User: The target is RsmD, a 16S rRNA guanine methyltransferase from Bacillota: MRVITGKARGRKLKDCPRKEVRPTSQRAKEGIFNKIGPFLEGKVFLDLFAGSGNIGIEAISRGAELCIFIEKNSECVKIIYENLKNTGLNDFARVYRMDVRKGLKEVHKEKILLDYIFMDPPYFKNFYVPVIEKINNYSLLKEKGILVVEHYKSIDLPEKINSLVKGEVKKYGDSWVTYYFKS

The starting binder is a nanobody: EVQLVESGGGLVQAGDSLRLSCTASGRTSSIIGTAWFRQAPGKEREFVSVIRKSGGSTDYADSVRGRFSISADSAKNTVYLQMNSLKPEDTAVYYCAVLHVYLDDPEEFGPFASHWGQGTQVTVSS

Backbone model:
């Protein structure tokens, strides 16, 4: 996978070798950043279930002021750090090796508000609604913030989860991207 | 683009105290913790103490627990290491390092330290 745009454009990123889920396609990544950027100067980004850090690193490359990566797997955390070092973007990143629920609690304790939150949970786990509920309950999104959920096409996400309302759904083959906004 | 400056080292006698300072400048918003390491002559660099930005939680190597205390002044981007009841075996170059990776085990911090200071010498005579 390569960085598409910005400060690290064209740099190759290592993949997480233990990630069993389908990787985010280059098409889906382009579509996400066409929707939310192309440039993210001054924005604060949260990459949940970060894997290799592909999405969060793209956000930093496009100008994000800070990206927080939450990833439980130790091998993937090492890969995120290597990718950040090799792209020269580590001073714009925080990496939390922890379960997403614990990581969201830490972000909340630090009183960090996010412009964008991305999540691509493992398929066939009941992570979607419980994690989105925590995002809402901690009030992590800024007023104009966007929650971006990548999911397999067969997963039916609710129209509303607390104050978060489903907006667009973009389809990239079997991988769909759903956008939630604050009401 | 982060720079670290240590200060406060010196020559003291056993039983004395010293306070080390580590001041960070440049882009500091992504720092999630600051750690002290030390390296005695002919030995590998070892963990001494860490303070985490979130919640201010601290941890210490067993060899210094109860004698050393780490603290932070967030407004000055400065971390202090108060070293009490110093012993000759505390003689080392002390380094501060900033962390961008949150880990539970302090022994894992070294490989993930993104920036290191130049070090400050602490010498404890008997």

Where does it sit?

Reply: Its CDR3 loop pairs backbone to backbone with a target strand at Val95 and Arg97, and reaches the target's helical Tyr81. CDR1 lies near target Asp91 and Arg94, and CDR2 near target Glu106 and Glu110. Numbering is sequential along each chain, with no antibody scheme. The structures and the effect of every swap are computed predictions, not measurements.

User: How would you describe the impact of p.Ser30Glu, p.Tyr102Leu and p.Phe112Tyr on the nanobody's binding?

Reply: Strongly negative, most likely. Originally, binder Ser30 hydrogen-bonds to the target's Asp91 backbone, Tyr102 rests against target Tyr96 and Met98, and Phe112 meets target Tyr81. This candidate cannot be placed reliably, so its contacts are unknown and no single swap takes the blame. The start remains the running best.

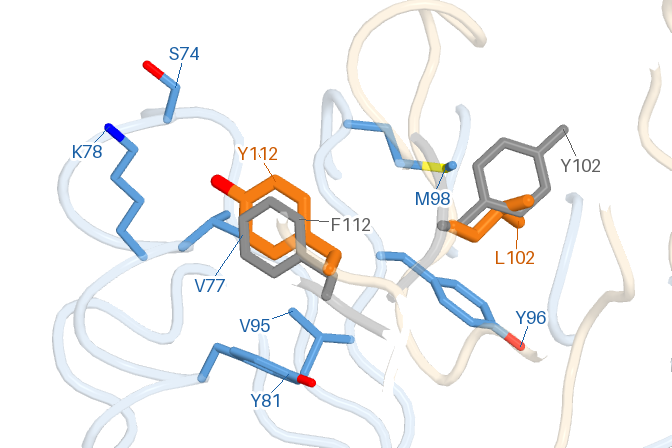
The p.Tyr102Leu and p.Phe112Tyr swaps, with old side chains gray, new ones orange, and target residues including Tyr81, Tyr96 and Met98 blue. Dashes in these pictures mark polar contacts in a single prediction; the text follows the consensus of the predictions, so the two can differ.

User: Would p.Ile31Tyr with p.Phe112Met be a step backward?

Reply: Yes, predicted binding worsens sharply, leaving no dependable pose. Binder Ile31 only grazes target Arg94, so tyrosine may be hard to accommodate there, while methionine removes the ring facing target Tyr81. Either could be responsible.

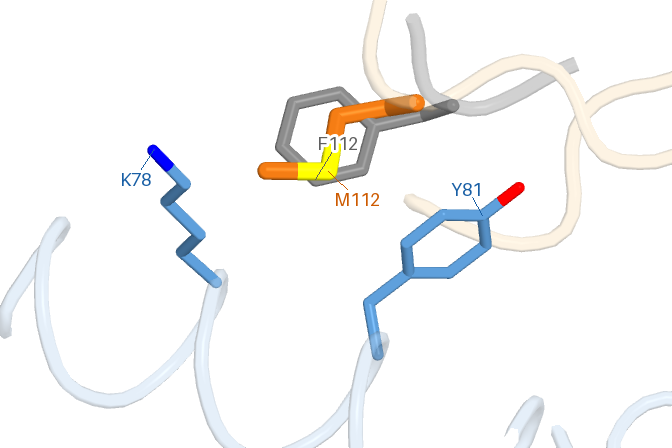
The p.Phe112Met swap beside target Lys78 and Tyr81.

User: Tell me plainly whether p.Lys53Arg, p.His100Asn and p.Tyr102Arg together help or harm binding.

Reply: Neither, really, in the prediction. Binder Arg102 keeps the strand pairing and adds salt bridges to target Glu106 and Glu110. Binder Asn100 gains hydrogen bonds to target Asn90 and Ala93, and position 53 no longer holds a positive charge near target Arg94. The contacts do not explain why this brings no gain, and the swaps are dropped.

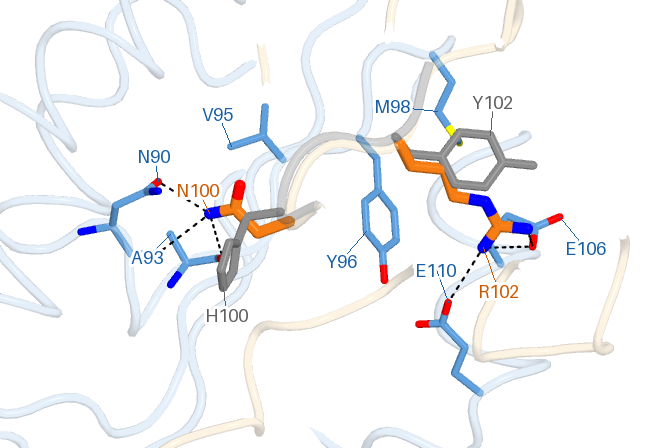
The p.Tyr102Arg and p.His100Asn swaps with target Asn90, Tyr96, Glu106 and Glu110.

User: Does the candidate with p.Ala113Asn and p.Ser114Phe lose affinity?

Reply: No, predicted affinity is about preserved. Binder position 113 skims target Tyr81 either way. Phe114 settles against target Tyr81, Leu84, Lys85 and Asn90, where serine makes little contact, but binder Val101 loses its packing with that tyrosine, perhaps cancelling the benefit. The running best stands.

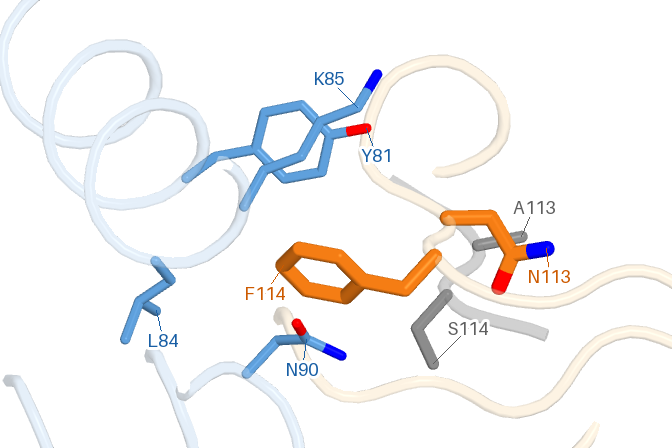
The p.Ser114Phe and p.Ala113Asn swaps near target Tyr81, Leu84, Lys85 and Asn90.

User: What impact do p.His100Gln and p.Leu103Trp have?

Reply: Negative, most likely. Binder Gln100 adds hydrogen bonds to the target backbone at Asn90 and Ala93, and Trp103 extends beyond leucine's contact with target Arg97 to the Ser74–Lys78 helix. That arginine trades its salt bridge from binder Glu108 to Asp104. The extra contacts offer no clear explanation for the loss.

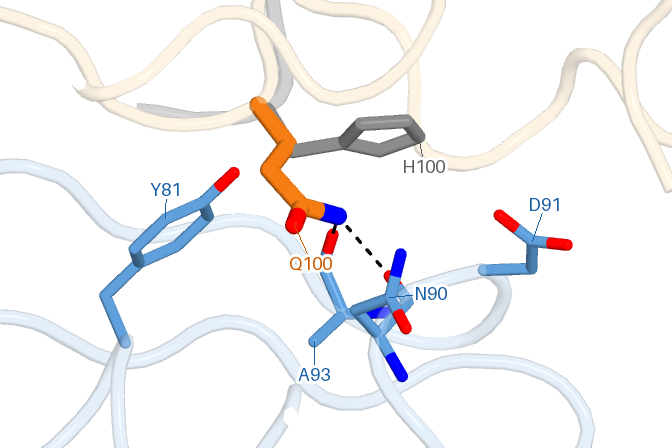
The p.His100Gln swap among target Tyr81, Asn90, Asp91 and Ala93.

User: Would p.Ser29Asp, p.Ser30Tyr and p.Ile32Asp set this binder back?

Reply: Yes, modelled binding is far worse, with no trustworthy placement. In the running best, these serines hydrogen-bond to target Arg94 and Asp91, and Ile32 lies against target Arg94 and Tyr96. Losing that hydrophobic contact, or adding acids near target Glu65 and Asp91, could be costly.

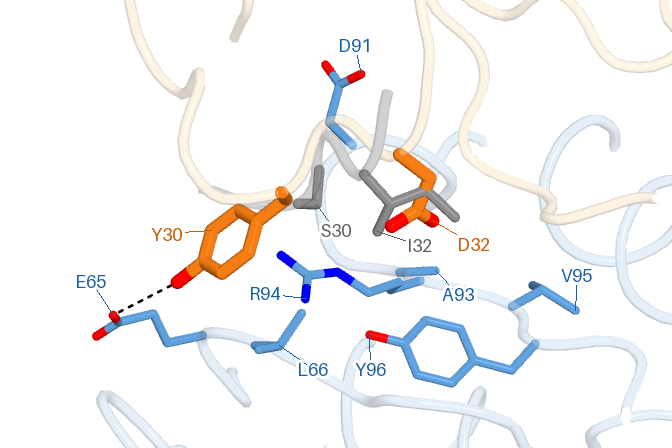
The p.Ser30Tyr and p.Ile32Asp swaps with target Asp91, Arg94 and Tyr96.

User: Plainly, do p.Arg27Ala, p.Ile32Ser and p.Asp104Glu help or harm?

Reply: They harm predicted binding badly, and the pose becomes uncertain. Alanine cannot make binder Arg27's hydrogen bonds to the target backbone at Glu65 and Asp91, and serine offers less packing surface than Ile32. Those look likelier causes than lengthening binder Asp104, which hardly reaches target Lys102.

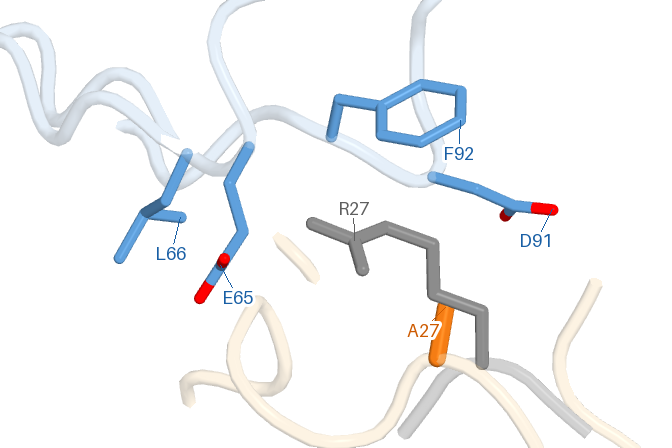
The p.Arg27Ala swap near target Glu65, Asp91 and Phe92.

User: Does the p.Pro111Arg candidate lose affinity?

Reply: Yes, it is expected to. Both residues merely brush target Tyr81, but binder Val101 loses its contact with that ring. Proline restricts the backbone, so it may help by shaping CDR3.

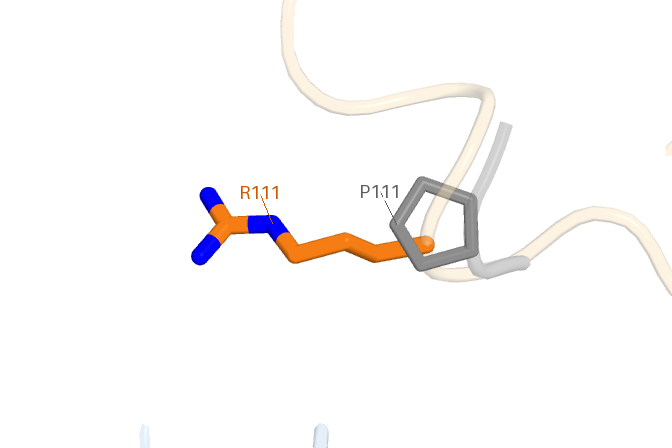
The p.Pro111Arg swap, with no target residue close enough to draw.

User: How would you describe the impact of p.Phe112Tyr alone?

Reply: Positive, most likely, and this becomes the running best. Tyrosine keeps phenylalanine's contact with target Tyr81 and adds target Lys78; a ring with a polar tip plausibly suits that partly charged helix. The first candidate carries this swap too, so its loss probably involves the accompanying swaps.

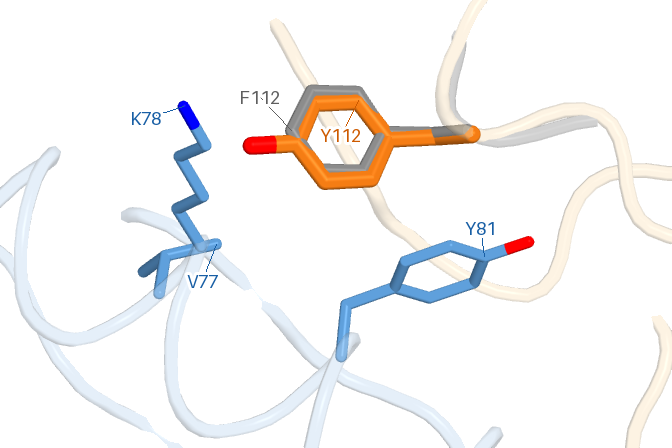
The p.Phe112Tyr swap against target Val77, Lys78 and Tyr81.

User: Would adding p.Ser29Phe and p.Ser30Ala be a step backward?

Reply: No, a predicted step forward, and both carry over. Binder Phe29 retains the backbone bond to target Arg94 and adds packing against target Glu65 and Leu66. Binder Ala30 gives up serine's bond to target Asp91, stays against target Phe92, and gains a backbone bond to target Arg94. Either swap could supply the gain.

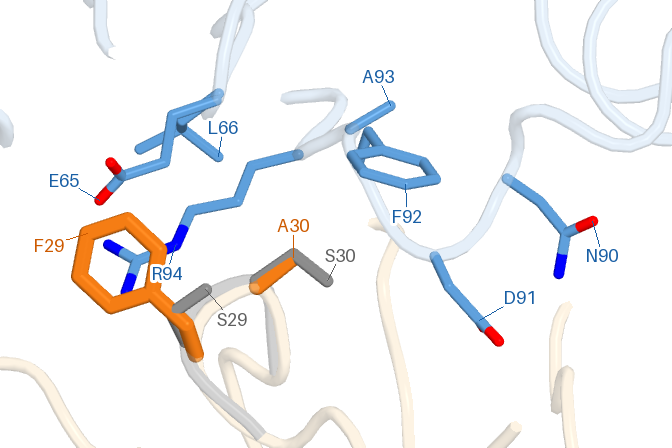
The p.Ser30Ala and p.Ser29Phe swaps with target Glu65, Leu66, Phe92 and Arg94.

User: Tell me whether p.Arg27Trp, p.His100Asp and p.Val101His help or harm.

Reply: They harm greatly, by prediction, and no reliable pose emerges. Tryptophan replaces the arginine that bonds to target Glu65 and Asp91, aspartate may repel that same Asp91, and histidine replaces a compact hydrophobe nestled against target Tyr81 and Val95. These possible causes cannot be separated.

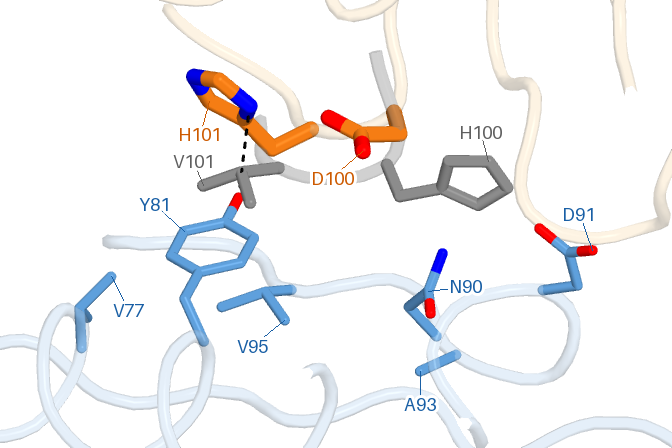
The p.His100Asp and p.Val101His swaps near target Tyr81, Asp91 and Val95.

User: Does the candidate with p.Ser54Asn and p.Tyr112Val lose affinity?

Reply: Yes, much of its predicted affinity is lost. Binder Asn54 keeps serine's contacts with target Glu106 and Glu110. Valine, however, scarcely reaches the helix where tyrosine covers target Val77, Lys78 and Tyr81, making the missing ring the likelier cause.

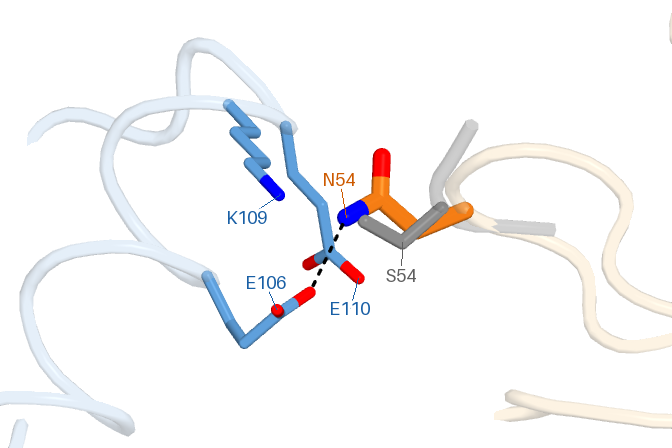
The p.Ser54Asn swap beside target Glu106, Lys109 and Glu110.

User: What is the impact of p.His100Ile with p.Ala113Val?

Reply: Positive, most likely, and both join the running best. Binder Ile100 keeps the backbone pairing with target Val95 and adds packing against target Tyr81 and Asn90. Binder Val113 makes the same backbone bond to target Tyr81 as alanine. Added hydrophobic surface may help, though neither swap is isolated.

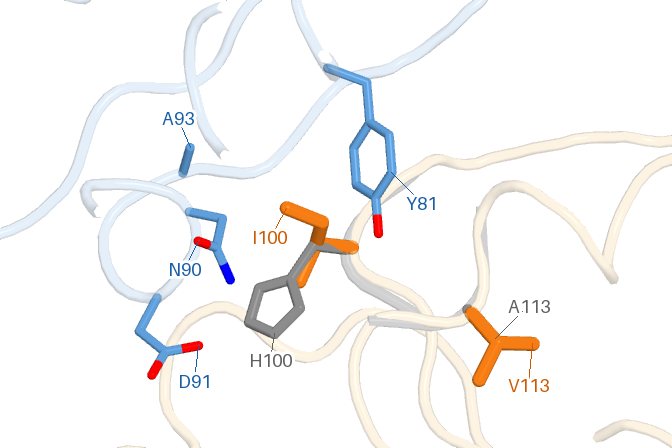
The p.His100Ile and p.Ala113Val swaps near target Tyr81 and Asn90.

User: Would reverting with p.Phe29Ser be a step backward?

Reply: No, the prediction is more like standing still. Packing against target Leu66 disappears while the backbone bond to target Arg94 persists. The ring seems dispensable here, hinting that binder Ala30 matters more in the earlier pair. The running best keeps Phe29.

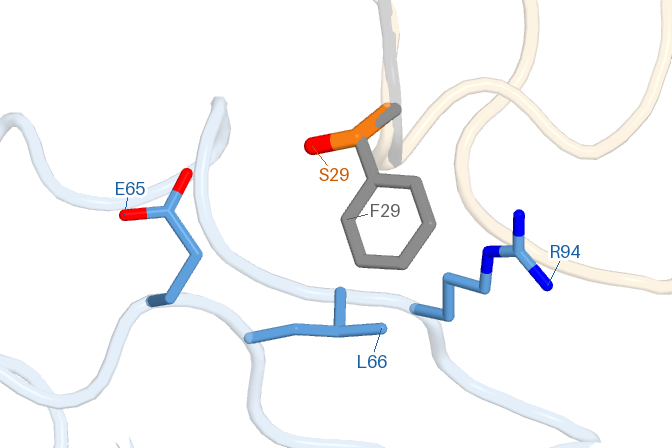
The p.Phe29Ser swap with target Glu65, Leu66 and Arg94.

User: Do p.Arg27His, p.Ser54Asn and p.Tyr102Trp help or harm?

Reply: They harm modelled binding. Binder His27 bonds to target Asp91 but misses target Glu65, and Asn54 loses serine's hydrogen bonds to target Glu106 and Glu110. Binder Trp102 keeps the strand pairing without tyrosine's packing against target Tyr96 and Met98. New salt bridges from binder Arg52 to target Glu106 and Glu110 apparently cannot compensate.

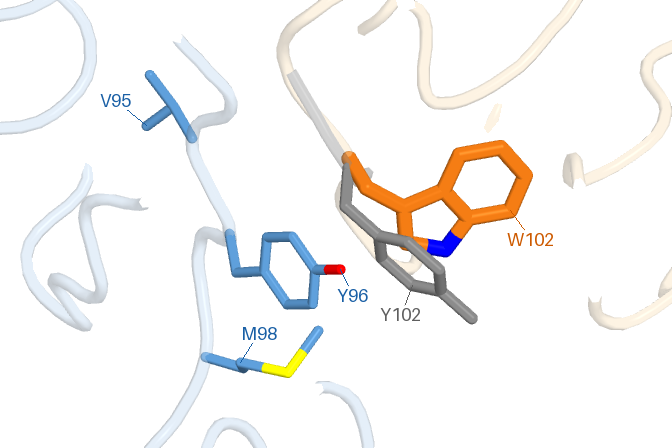
The p.Tyr102Trp swap beside target Val95, Tyr96 and Met98.

User: Does the candidate with p.Gly33Phe, p.Ile100His and p.Glu108Asp lose affinity?

Reply: No, it gains predicted affinity and becomes the running best. Binder His100 trades isoleucine's packing for a hydrogen bond to target Asn90's backbone and contact with target Asp91, while Asp108 preserves the bridge to target Arg97. Binder Arg52 now bridges to target Glu106 and Glu110, and binder Lys53 no longer sits near the like charge of target Arg94. Binder Phe33, like glycine, makes no steady contact, so any effect is probably indirect. No swap earns individual credit.

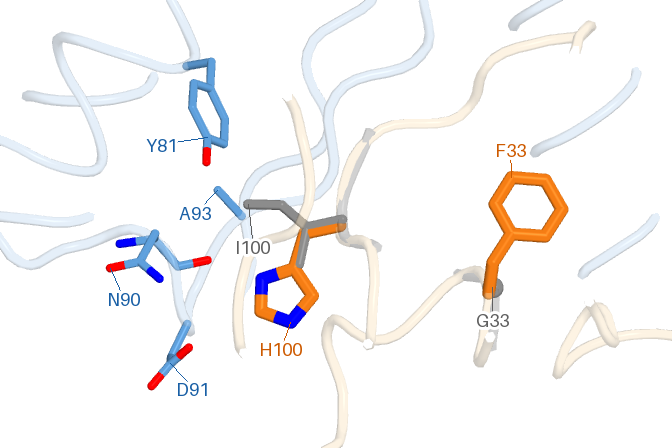
The p.Ile100His and p.Gly33Phe swaps with target Tyr81, Asn90 and Asp91.

User: How would you describe the impact of p.Ile32Tyr, p.Tyr102Ile and p.Tyr112Trp?

Reply: Strongly negative, most likely. The pose shifts, with binder position 32 leaving target Arg94 and Tyr96 for Asp91. Binder Ile102 keeps the strand pairing but loses target Met98 and Glu106. Binder Trp112 retains tyrosine's helix contacts, so the other two swaps look more suspect.

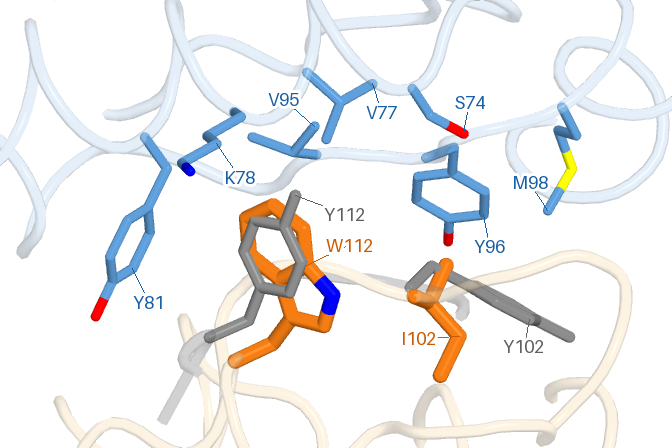
The p.Tyr102Ile and p.Tyr112Trp swaps near target Lys78, Tyr81, Tyr96 and Met98.

User: Which design comes out best overall?

Reply: The one carrying p.Ser29Phe, p.Ser30Ala, p.Gly33Phe, p.Glu108Asp, p.Phe112Tyr and p.Ala113Val, with His100 restored. Its interface is confidently modelled, and its predicted binding is far better than the start's.

Its sequence is: EVQLVESGGGLVQAGDSLRLSCTASGRTFAIIFTAWFRQAPGKEREFVSVIRKSGGSTDYADSVRGRFSISADSAKNTVYLQMNSLKPEDTAVYYCAVLHVYLDDPEDFGPYVSHWGQGTQVTVSS

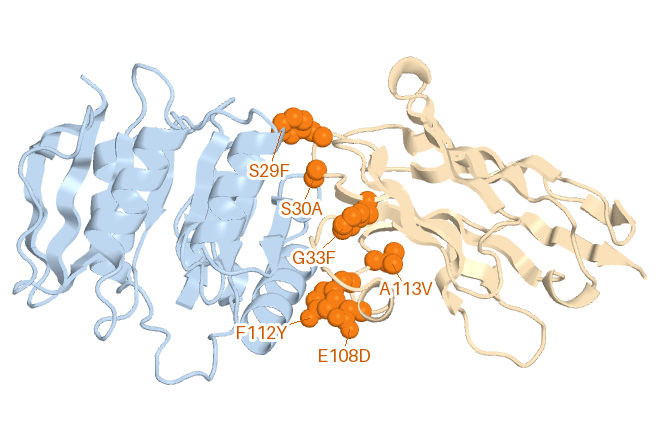
The final complex, with the target pale blue, the binder pale orange, and side chains differing from the start as orange spheres.

User: What does this target want from a binder?

Reply: The predictions favor a CDR3 whose positions 100 and 102 pair with the target backbone at Val95 and Arg97. Histidine and isoleucine both serve at 100. At 102, tyrosine covers target Tyr96 and Met98, and arginine appears tolerated. Around that core, they favor binder Val101 against target Tyr81, an acid at 108 facing target Arg97, and binder Arg52 facing target Glu106 and Glu110. The clearest single preference is tyrosine at binder 112, against the target's Val77–Tyr81 helix.

In CDR1, they favor Arg27 donating hydrogen bonds to the target backbone, a small residue at 30, and hydrophobic Ile32 against target Arg94 and Tyr96.

They disfavor replacing binder Pro111 with arginine. Less certainly, because the swaps come in groups, they disfavor losing the ring at 112, replacing Arg27 or Ile32, putting leucine, isoleucine or tryptophan at 102, and adding acids near target Asp91.